The binder covers two adjoining surfaces of a YCII-related domain-containing protein from Streptococcus gallolyticus: a helical face rich in acidic side chains, and a largely nonpolar patch of strands and loop beside it.

Target sequence: MFTMDVVIKNHLIPDDKRDELFEKHAQWVQENYDSGAFLLMGPYTTKEMTGLIIGQADSKVAIEAIAQADAFYPDYADYVINEFNINKINPKIAEIK

Starting antibody Fv: VH: QVQLQQSGAELVKPGASVKLSCTPSGFTFKSLLMQWVKQRPEQGLEWIGRINPSNGDTKYDPKFQGKATITADTSSNTAYLQLSSLTSEDTAVYYCASGYGSTSTTLIAHYWGQGTTVTVSS VL: DIEMTQSPSSLGVSVGEKVTMSCKSSQNLPSSSLIFSSLAWYQQKPGQSPKLLIYWALIRRSGVPDRFTGTGSGTDFTLTISSVKAEDLAVYYCQQTSSDPATFGAGTKLELK

Every structure and binding outcome here is a prediction from a modeled interface, with nothing measured. Binder residues are marked HC (heavy chain) or LC (light chain), and unmarked residues are the target's. Numbering runs sequentially along each chain rather than by an antibody scheme. Each round is compared with the parent sequence, the best design so far.

Does pairing HC S102→R with LC S32→W sacrifice binding strength?

Result: No, predicted strength is about the same, and the parent sequence stays. In CDR-L1, LC S32 only grazes A26, V29 and Q30, while tryptophan rests against Q30 and Y33. In CDR-H3, the arginine merely brushes E23 and forms no salt bridge. The added bulk brings no net benefit.

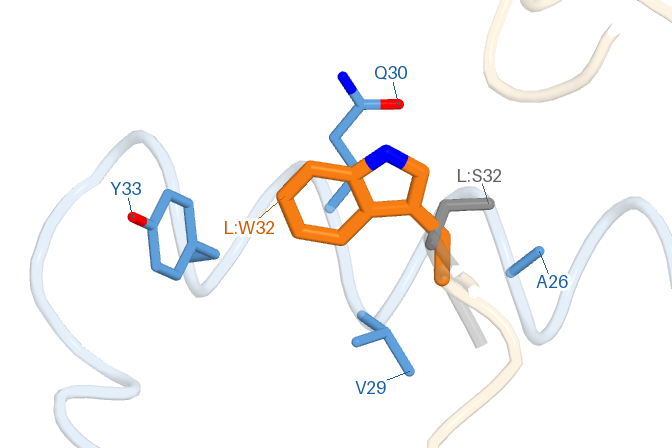
LC S32→W is shown with the old side chain in gray, the new one in orange, and target A26, V29, Q30 and Y33 in blue. Each close-up shows one of several predicted models, with close polar atoms joined by dashes; the description keeps to bonds found in a majority of the models.

So if I introduce HC L32→S and HC H110→Y, does binding go down?

Result: No, predicted binding goes up, and both substitutions are carried forward. HC H110 hardly reaches D19, whereas the longer tyrosine lies against it. HC position 32, in CDR-H1, has no lasting target contact with either side chain. The tyrosine is the more visible explanation, but this round cannot separate the two.

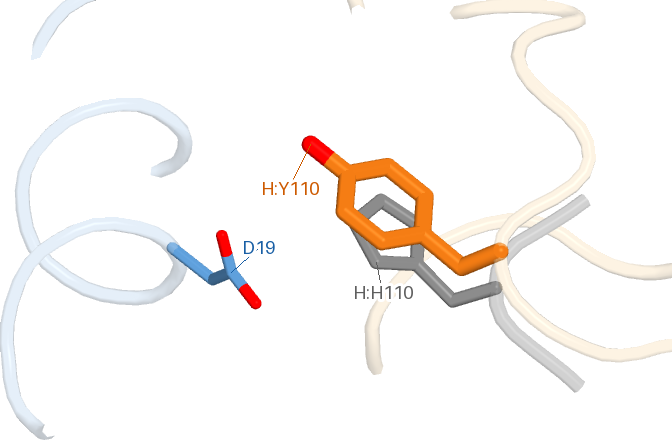
HC H110→Y is shown beside target D19.

How would HC S104→Y and LC Y55→Q change the binder's engagement with the target?

Result: They weaken predicted engagement and are not kept. HC S104 hydrogen-bonds to E23, which the much larger tyrosine only skims. Glutamine at LC framework position 55 retains the hydrogen bond to D19 but lacks the ring's packing against D19 and F22. LC S62 also loses a bond to D19. HC Y110 gains a bond and packing with E23, apparently too little to compensate.

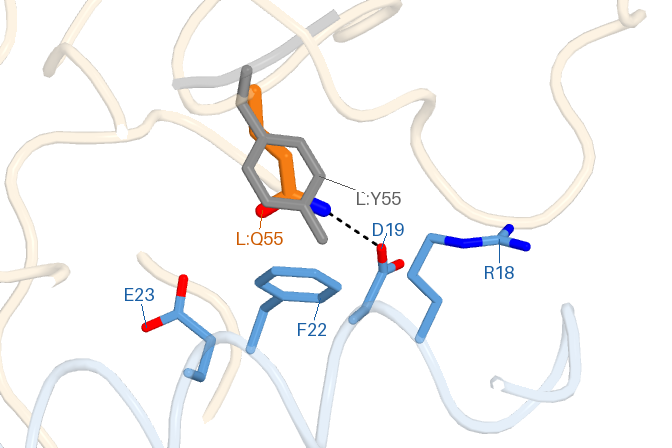
LC Y55→Q is shown with target R18, D19, F22 and E23.

With HC T103→S and LC S32→E, is binding tightened or loosened?

Result: Loosened, by the look of the model, so the parent sequence stands. Before and after, HC position 103 lightly touches E23 and Q27, as LC position 32 does A26, V29 and Q30. LC S62 stops resting on D15. Another negative charge may be unwelcome near an acidic helix, but the contacts offer no clear explanation.

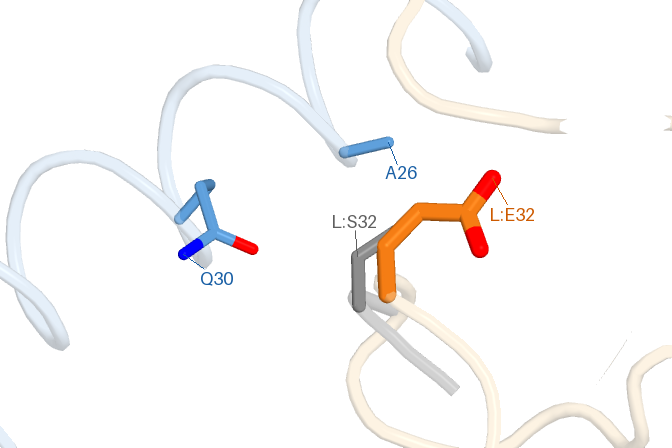
LC S32→E is shown near target A26 and Q30.

Do LC L34→F and LC F36→H undermine what the parent sequence already does well?

Result: Yes, they undermine predicted binding and are dropped. Phenylalanine at LC position 34 keeps leucine's contacts with V6, M41, G51 and I53 and adds V29 and G42. LC F36 nestles against I8, F22 and M49, of which histidine retains only M49. A more polar ring plausibly suits this greasy patch less well, though either substitution could be responsible.

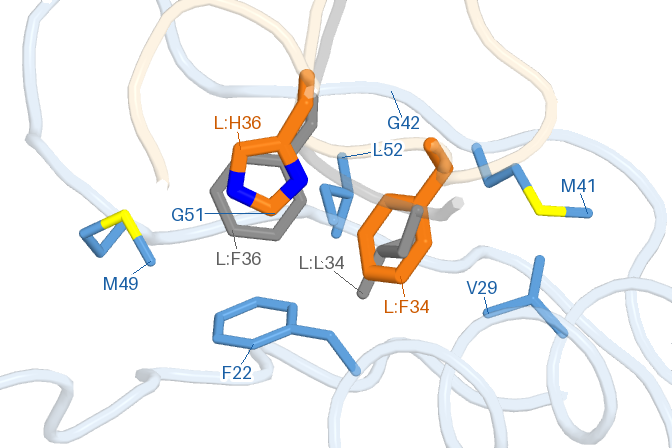
LC L34→F and LC F36→H are shown among target F22, V29, M41, G42, M49, G51 and L52.

Does combining HC G99→P with LC S33→T sacrifice binding strength?

Result: No, predicted strength improves, and both join the parent sequence. HC position 99 makes no steady target contact either way, and LC position 33 just shifts its glancing contacts from H25 and V29 to A26 and V29. Elsewhere, HC T105 settles against Q30 and LC S62 bonds to the D19 backbone, while packing is lost between LC I35 and G51 and between LC S62 and D15. Proline and threonine both restrict the backbone, so the benefit may come through loop shape.

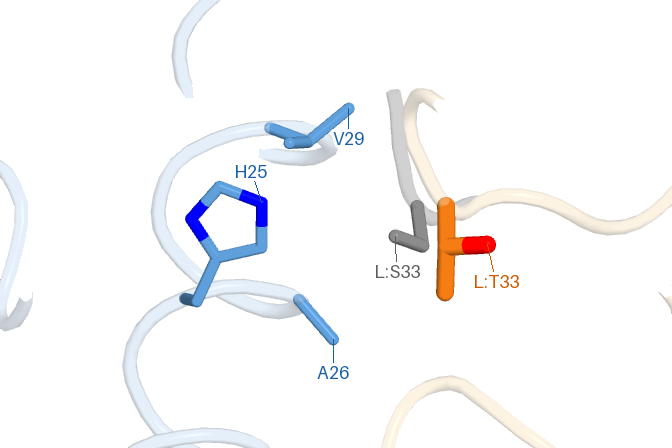
LC S33→T is shown with target H25, A26 and V29.

If I introduce LC F36→A and LC S62→R, does binding go down?

Result: Yes, it is predicted to drop, and neither is kept. Alanine gives up the ring's hold on I8, F22 and M49 and only grazes P43. In CDR-L2, arginine lies against D15 and D16 and keeps a main-chain bond to D19, but loses the serine hydroxyl's bonds to D15 and D19. Among other shifts, LC I35 reaches F22 and LC I59 reaches M49, seemingly without making up for these losses.

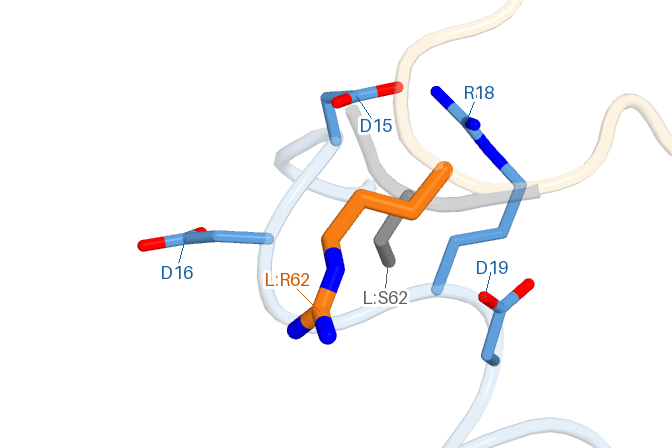
LC S62→R is shown with target D15, D16, R18 and D19.

How would HC Y100→E change engagement with the target?

Result: It greatly weakens predicted engagement, and the tyrosine stays. HC Y100 spreads across D19, E20 and E23. Glutamate contacts only D19 and puts its own negative charge close to that carboxylate. Repulsion and lost coverage probably both contribute, and the contact between HC T105 and Q30 disappears too.

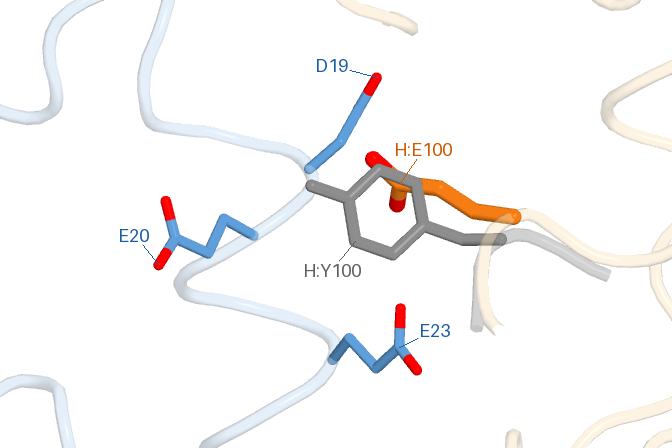
HC Y100→E is shown with target D19, E20 and E23.

With HC Y100→H and HC T105→I, is binding tightened or loosened?

Result: Loosened, according to the prediction, so both are discarded. Isoleucine keeps threonine's contact with Q30 and adds A26. Histidine holds on to D19 but lets go of E20 and E23, as glutamate does. This suggests that tyrosine's reach matters even without charge repulsion, although the isoleucine may share the blame.

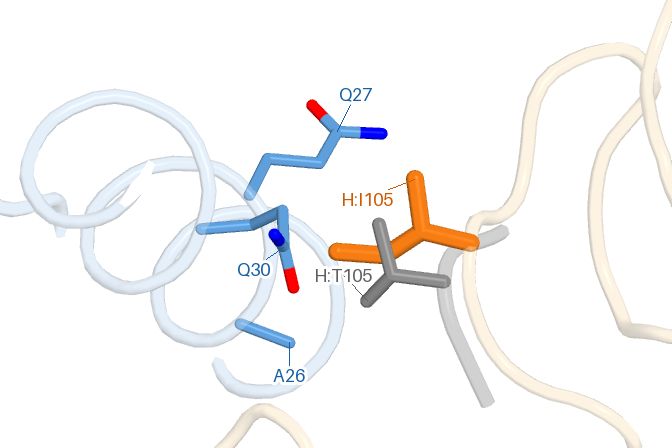
HC T105→I is shown near target A26, Q27 and Q30.

Does LC I35→M undermine what the parent sequence does well?

Result: No, it builds on it, improving predicted binding, and is carried forward. Methionine preserves isoleucine's contacts with I8, P43, M49 and T50 and also reaches G51. Its longer, unbranched side chain probably follows this nonpolar surface more closely. The gain comes even though LC Y55 no longer leans on F22.

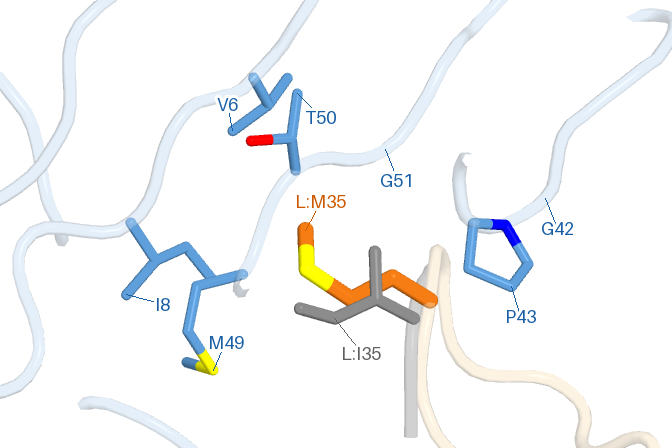
LC I35→M is shown among target V6, I8, G42, P43, M49, T50 and G51.

Does LC Y55→R sacrifice binding strength?

Result: Yes, predicted strength is sacrificed, and the parent sequence is unchanged. Tyrosine both hydrogen-bonds to D19 and presses against it. Arginine instead bonds to the D19 backbone and forms a salt bridge with E23, while HC T103 loses a hydrogen bond to Q27. Complementary charge apparently cannot replace the ring's fit.

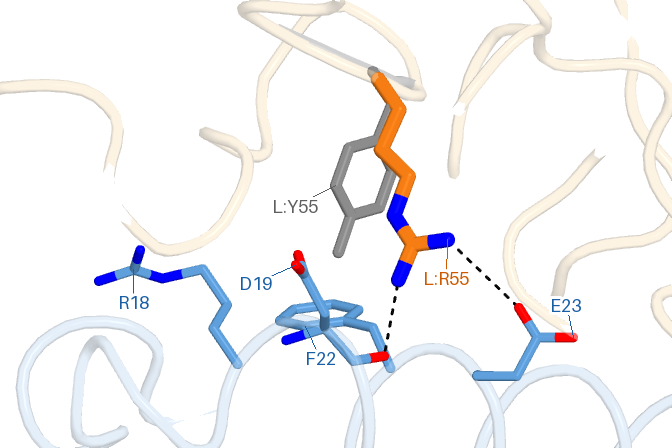
LC Y55→R is shown with target R18, D19, F22 and E23.

So if I introduce LC L34→P and LC M35→Y, does binding go down?

Result: Yes, predicted binding drops sharply, and both are rejected. Proline rests on V29, abandoning leucine's contacts with V6, M41, G51 and I53. Tyrosine keeps I8 and G51 but trades P43, M49 and T50 for V6 and H25. A constrained backbone next to a bulky ring may reseat CDR-L1 so that it covers the strands poorly.

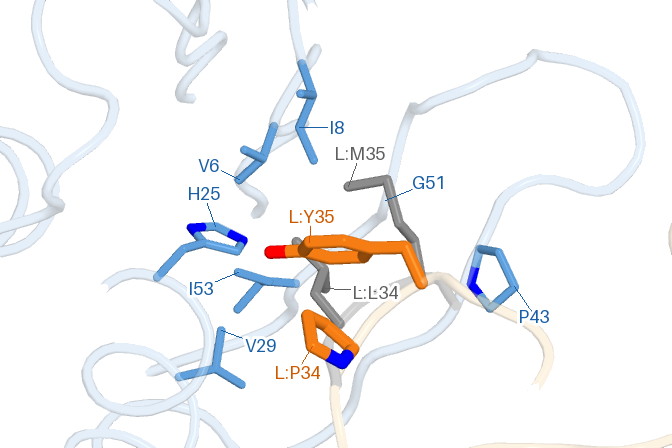
LC L34→P and LC M35→Y are shown among target V6, I8, H25, V29, P43, G51 and I53.

How would LC Y55→V and LC R60→I change engagement?

Result: They weaken modeled engagement and are set aside. Valine loses tyrosine's bond and packing with D19 and finds no stable contact. Isoleucine lies against R18, removing a close pairing of positive charges but also the main-chain hydrogen bond from LC R60. HC Y110 switches its hydrogen bond from D19 to E23. A poorer hold on D19 may outweigh any relief from repulsion.

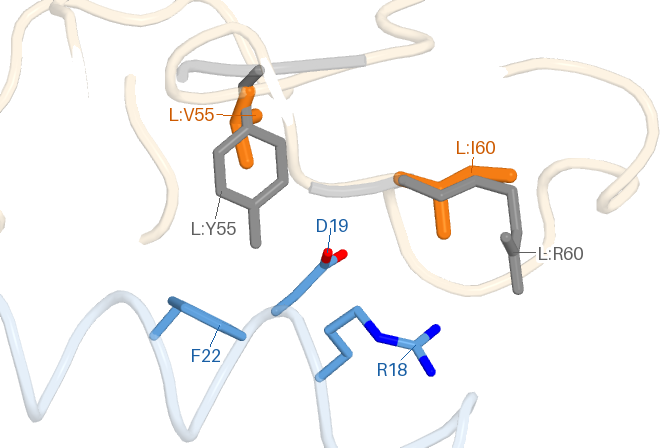
LC Y55→V and LC R60→I are shown with target R18, D19 and F22.

With LC R61→L, is binding tightened or loosened?

Result: Much loosened, by the look of the model, so the arginine remains. LC R61 only brushes D15, R18 and D19, whereas leucine sits directly against D19. However, HC Y110 loses both its bond and its packing there, and LC S62 loses its bond to the D19 backbone. The arginine may support the arrangement around this aspartate, or the leucine may intrude on it.

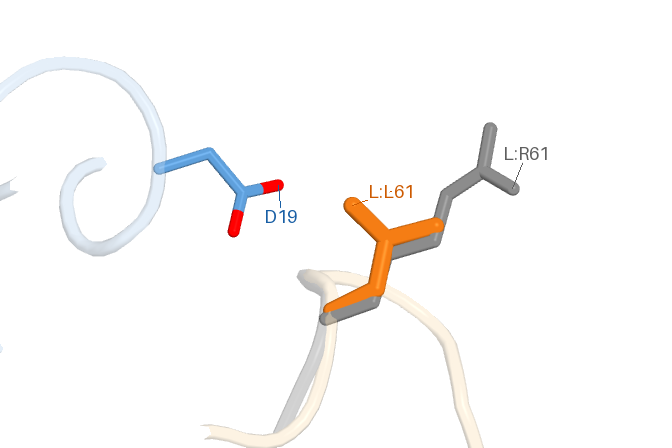
LC R61→L is shown beside target D19.

Do HC Y100→I and LC I59→T undermine what the parent sequence does well?

Result: Yes, they severely undermine predicted binding, and neither is retained. Isoleucine at HC position 100 keeps D19 but misses E20 and E23. Threonine at LC position 59 keeps R18 but loses F22. Hydrogen bonds from HC T103 to Q27 and LC R60 to R18 also vanish. Shrinking both side chains probably leaves the helical face less well covered.

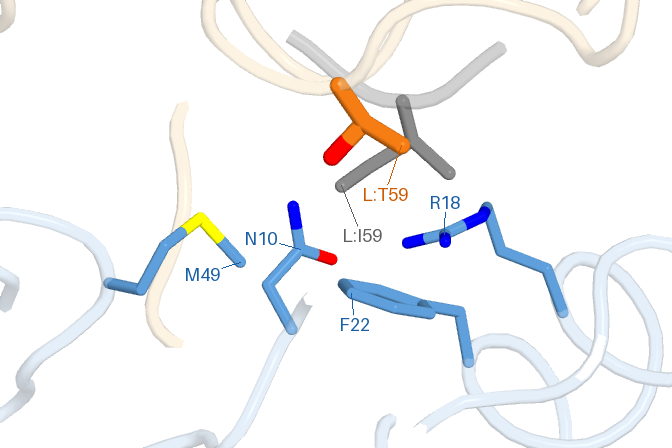
LC I59→T is shown with target N10, R18, F22 and M49.

Does pairing HC H110's return, HC Y110→H, with LC M35→P sacrifice binding strength?

Result: Yes, a great deal of predicted strength is lost, and the parent sequence stands. Histidine scarcely reaches D19, forfeiting tyrosine's bond and packing. Proline keeps methionine's contacts apart from G51, while neighboring LC L34 leaves V6, meets G42 and makes a main-chain bond to H25. Both the loss at D19 and a distorted CDR-L1 could contribute.

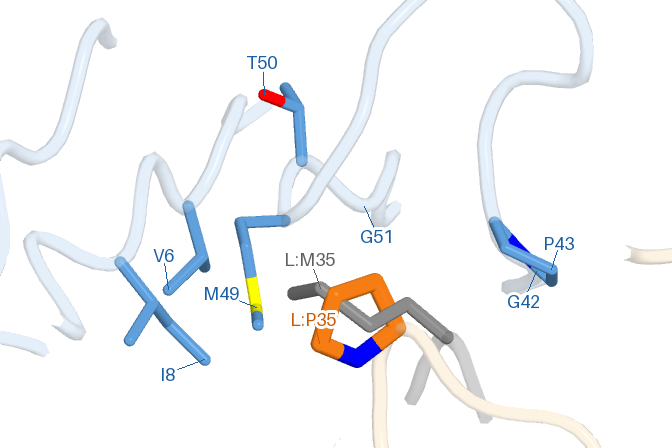
LC M35→P is shown among target V6, I8, G42, P43, M49, T50 and G51.

If I introduce LC L34→F and LC L58→S, does binding go down?

Result: Yes, it drops in the prediction, and neither is kept. Phenylalanine again adds V29 and G42 to leucine's contacts, and LC position 58 only skims M49 with either side chain. HC T103 loses its bond to Q27. Both rounds with this phenylalanine fare worse, which suggests crowding, but neither tests it alone.

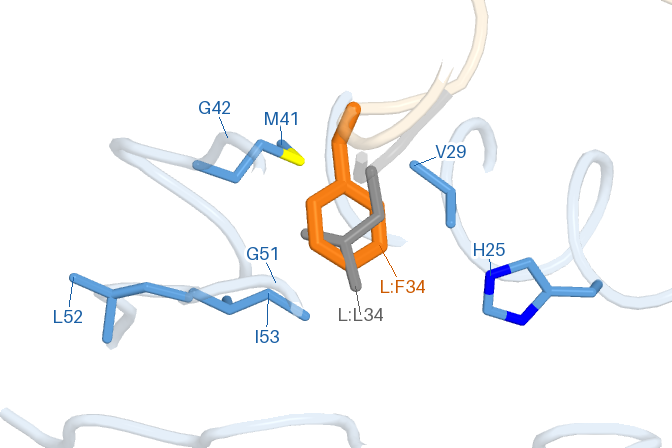
LC L34→F is shown among target H25, V29, M41, G42, G51, L52 and I53.

The best design overall carries HC L32→S, HC G99→P, HC H110→Y, LC S33→T and LC I35→M. It is predicted to bind far better than the starting Fv, and its interface is modeled with confidence.

Final sequence: VH: QVQLQQSGAELVKPGASVKLSCTPSGFTFKSSLMQWVKQRPEQGLEWIGRINPSNGDTKYDPKFQGKATITADTSSNTAYLQLSSLTSEDTAVYYCASPYGSTSTTLIAYYWGQGTTVTVSS VL: DIEMTQSPSSLGVSVGEKVTMSCKSSQNLPSSTLMFSSLAWYQQKPGQSPKLLIYWALIRRSGVPDRFTGTGSGTDFTLTISSVKAEDLAVYYCQQTSSDPATFGAGTKLELK

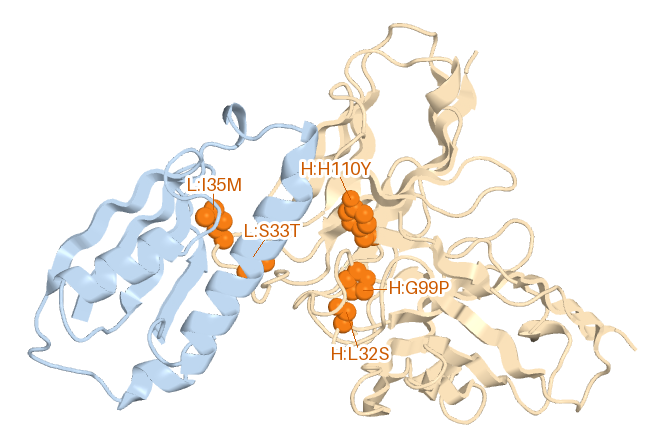
The whole final complex is shown with the target in pale blue, the binder in pale orange, and side chains that differ from the start as orange spheres.

On the target's nonpolar patch, the predictions favor a well-fitted hydrophobic CDR-L1: leucine at LC position 34 against V6, M41 and I53, flexible methionine at LC position 35 reaching from I8 to G51, and phenylalanine at LC position 36 against I8, F22 and M49. LC W56 and LC I59 add further cover over F22.

On the acidic helical face, they favor tyrosines and small, neutral hydrogen-bonding side chains. HC Y100 spans D19, E20 and E23, while HC Y110, LC Y55 and LC S62 converge on D19, perhaps supported by LC R61. HC T103, HC S104 and HC T105 meet Q27, E23 and Q30, respectively.

Single substitutions argue against glutamate at HC position 100, arginine at LC position 55 and leucine at LC position 61. Paired substitutions argue, less directly, against proline or aromatic rings at LC positions 34 and 35, and against smaller or more polar side chains at LC positions 36 and 59. In these predictions, a new contact seldom pays when it comes at the cost of the bonds around D19 or the fit of CDR-L1.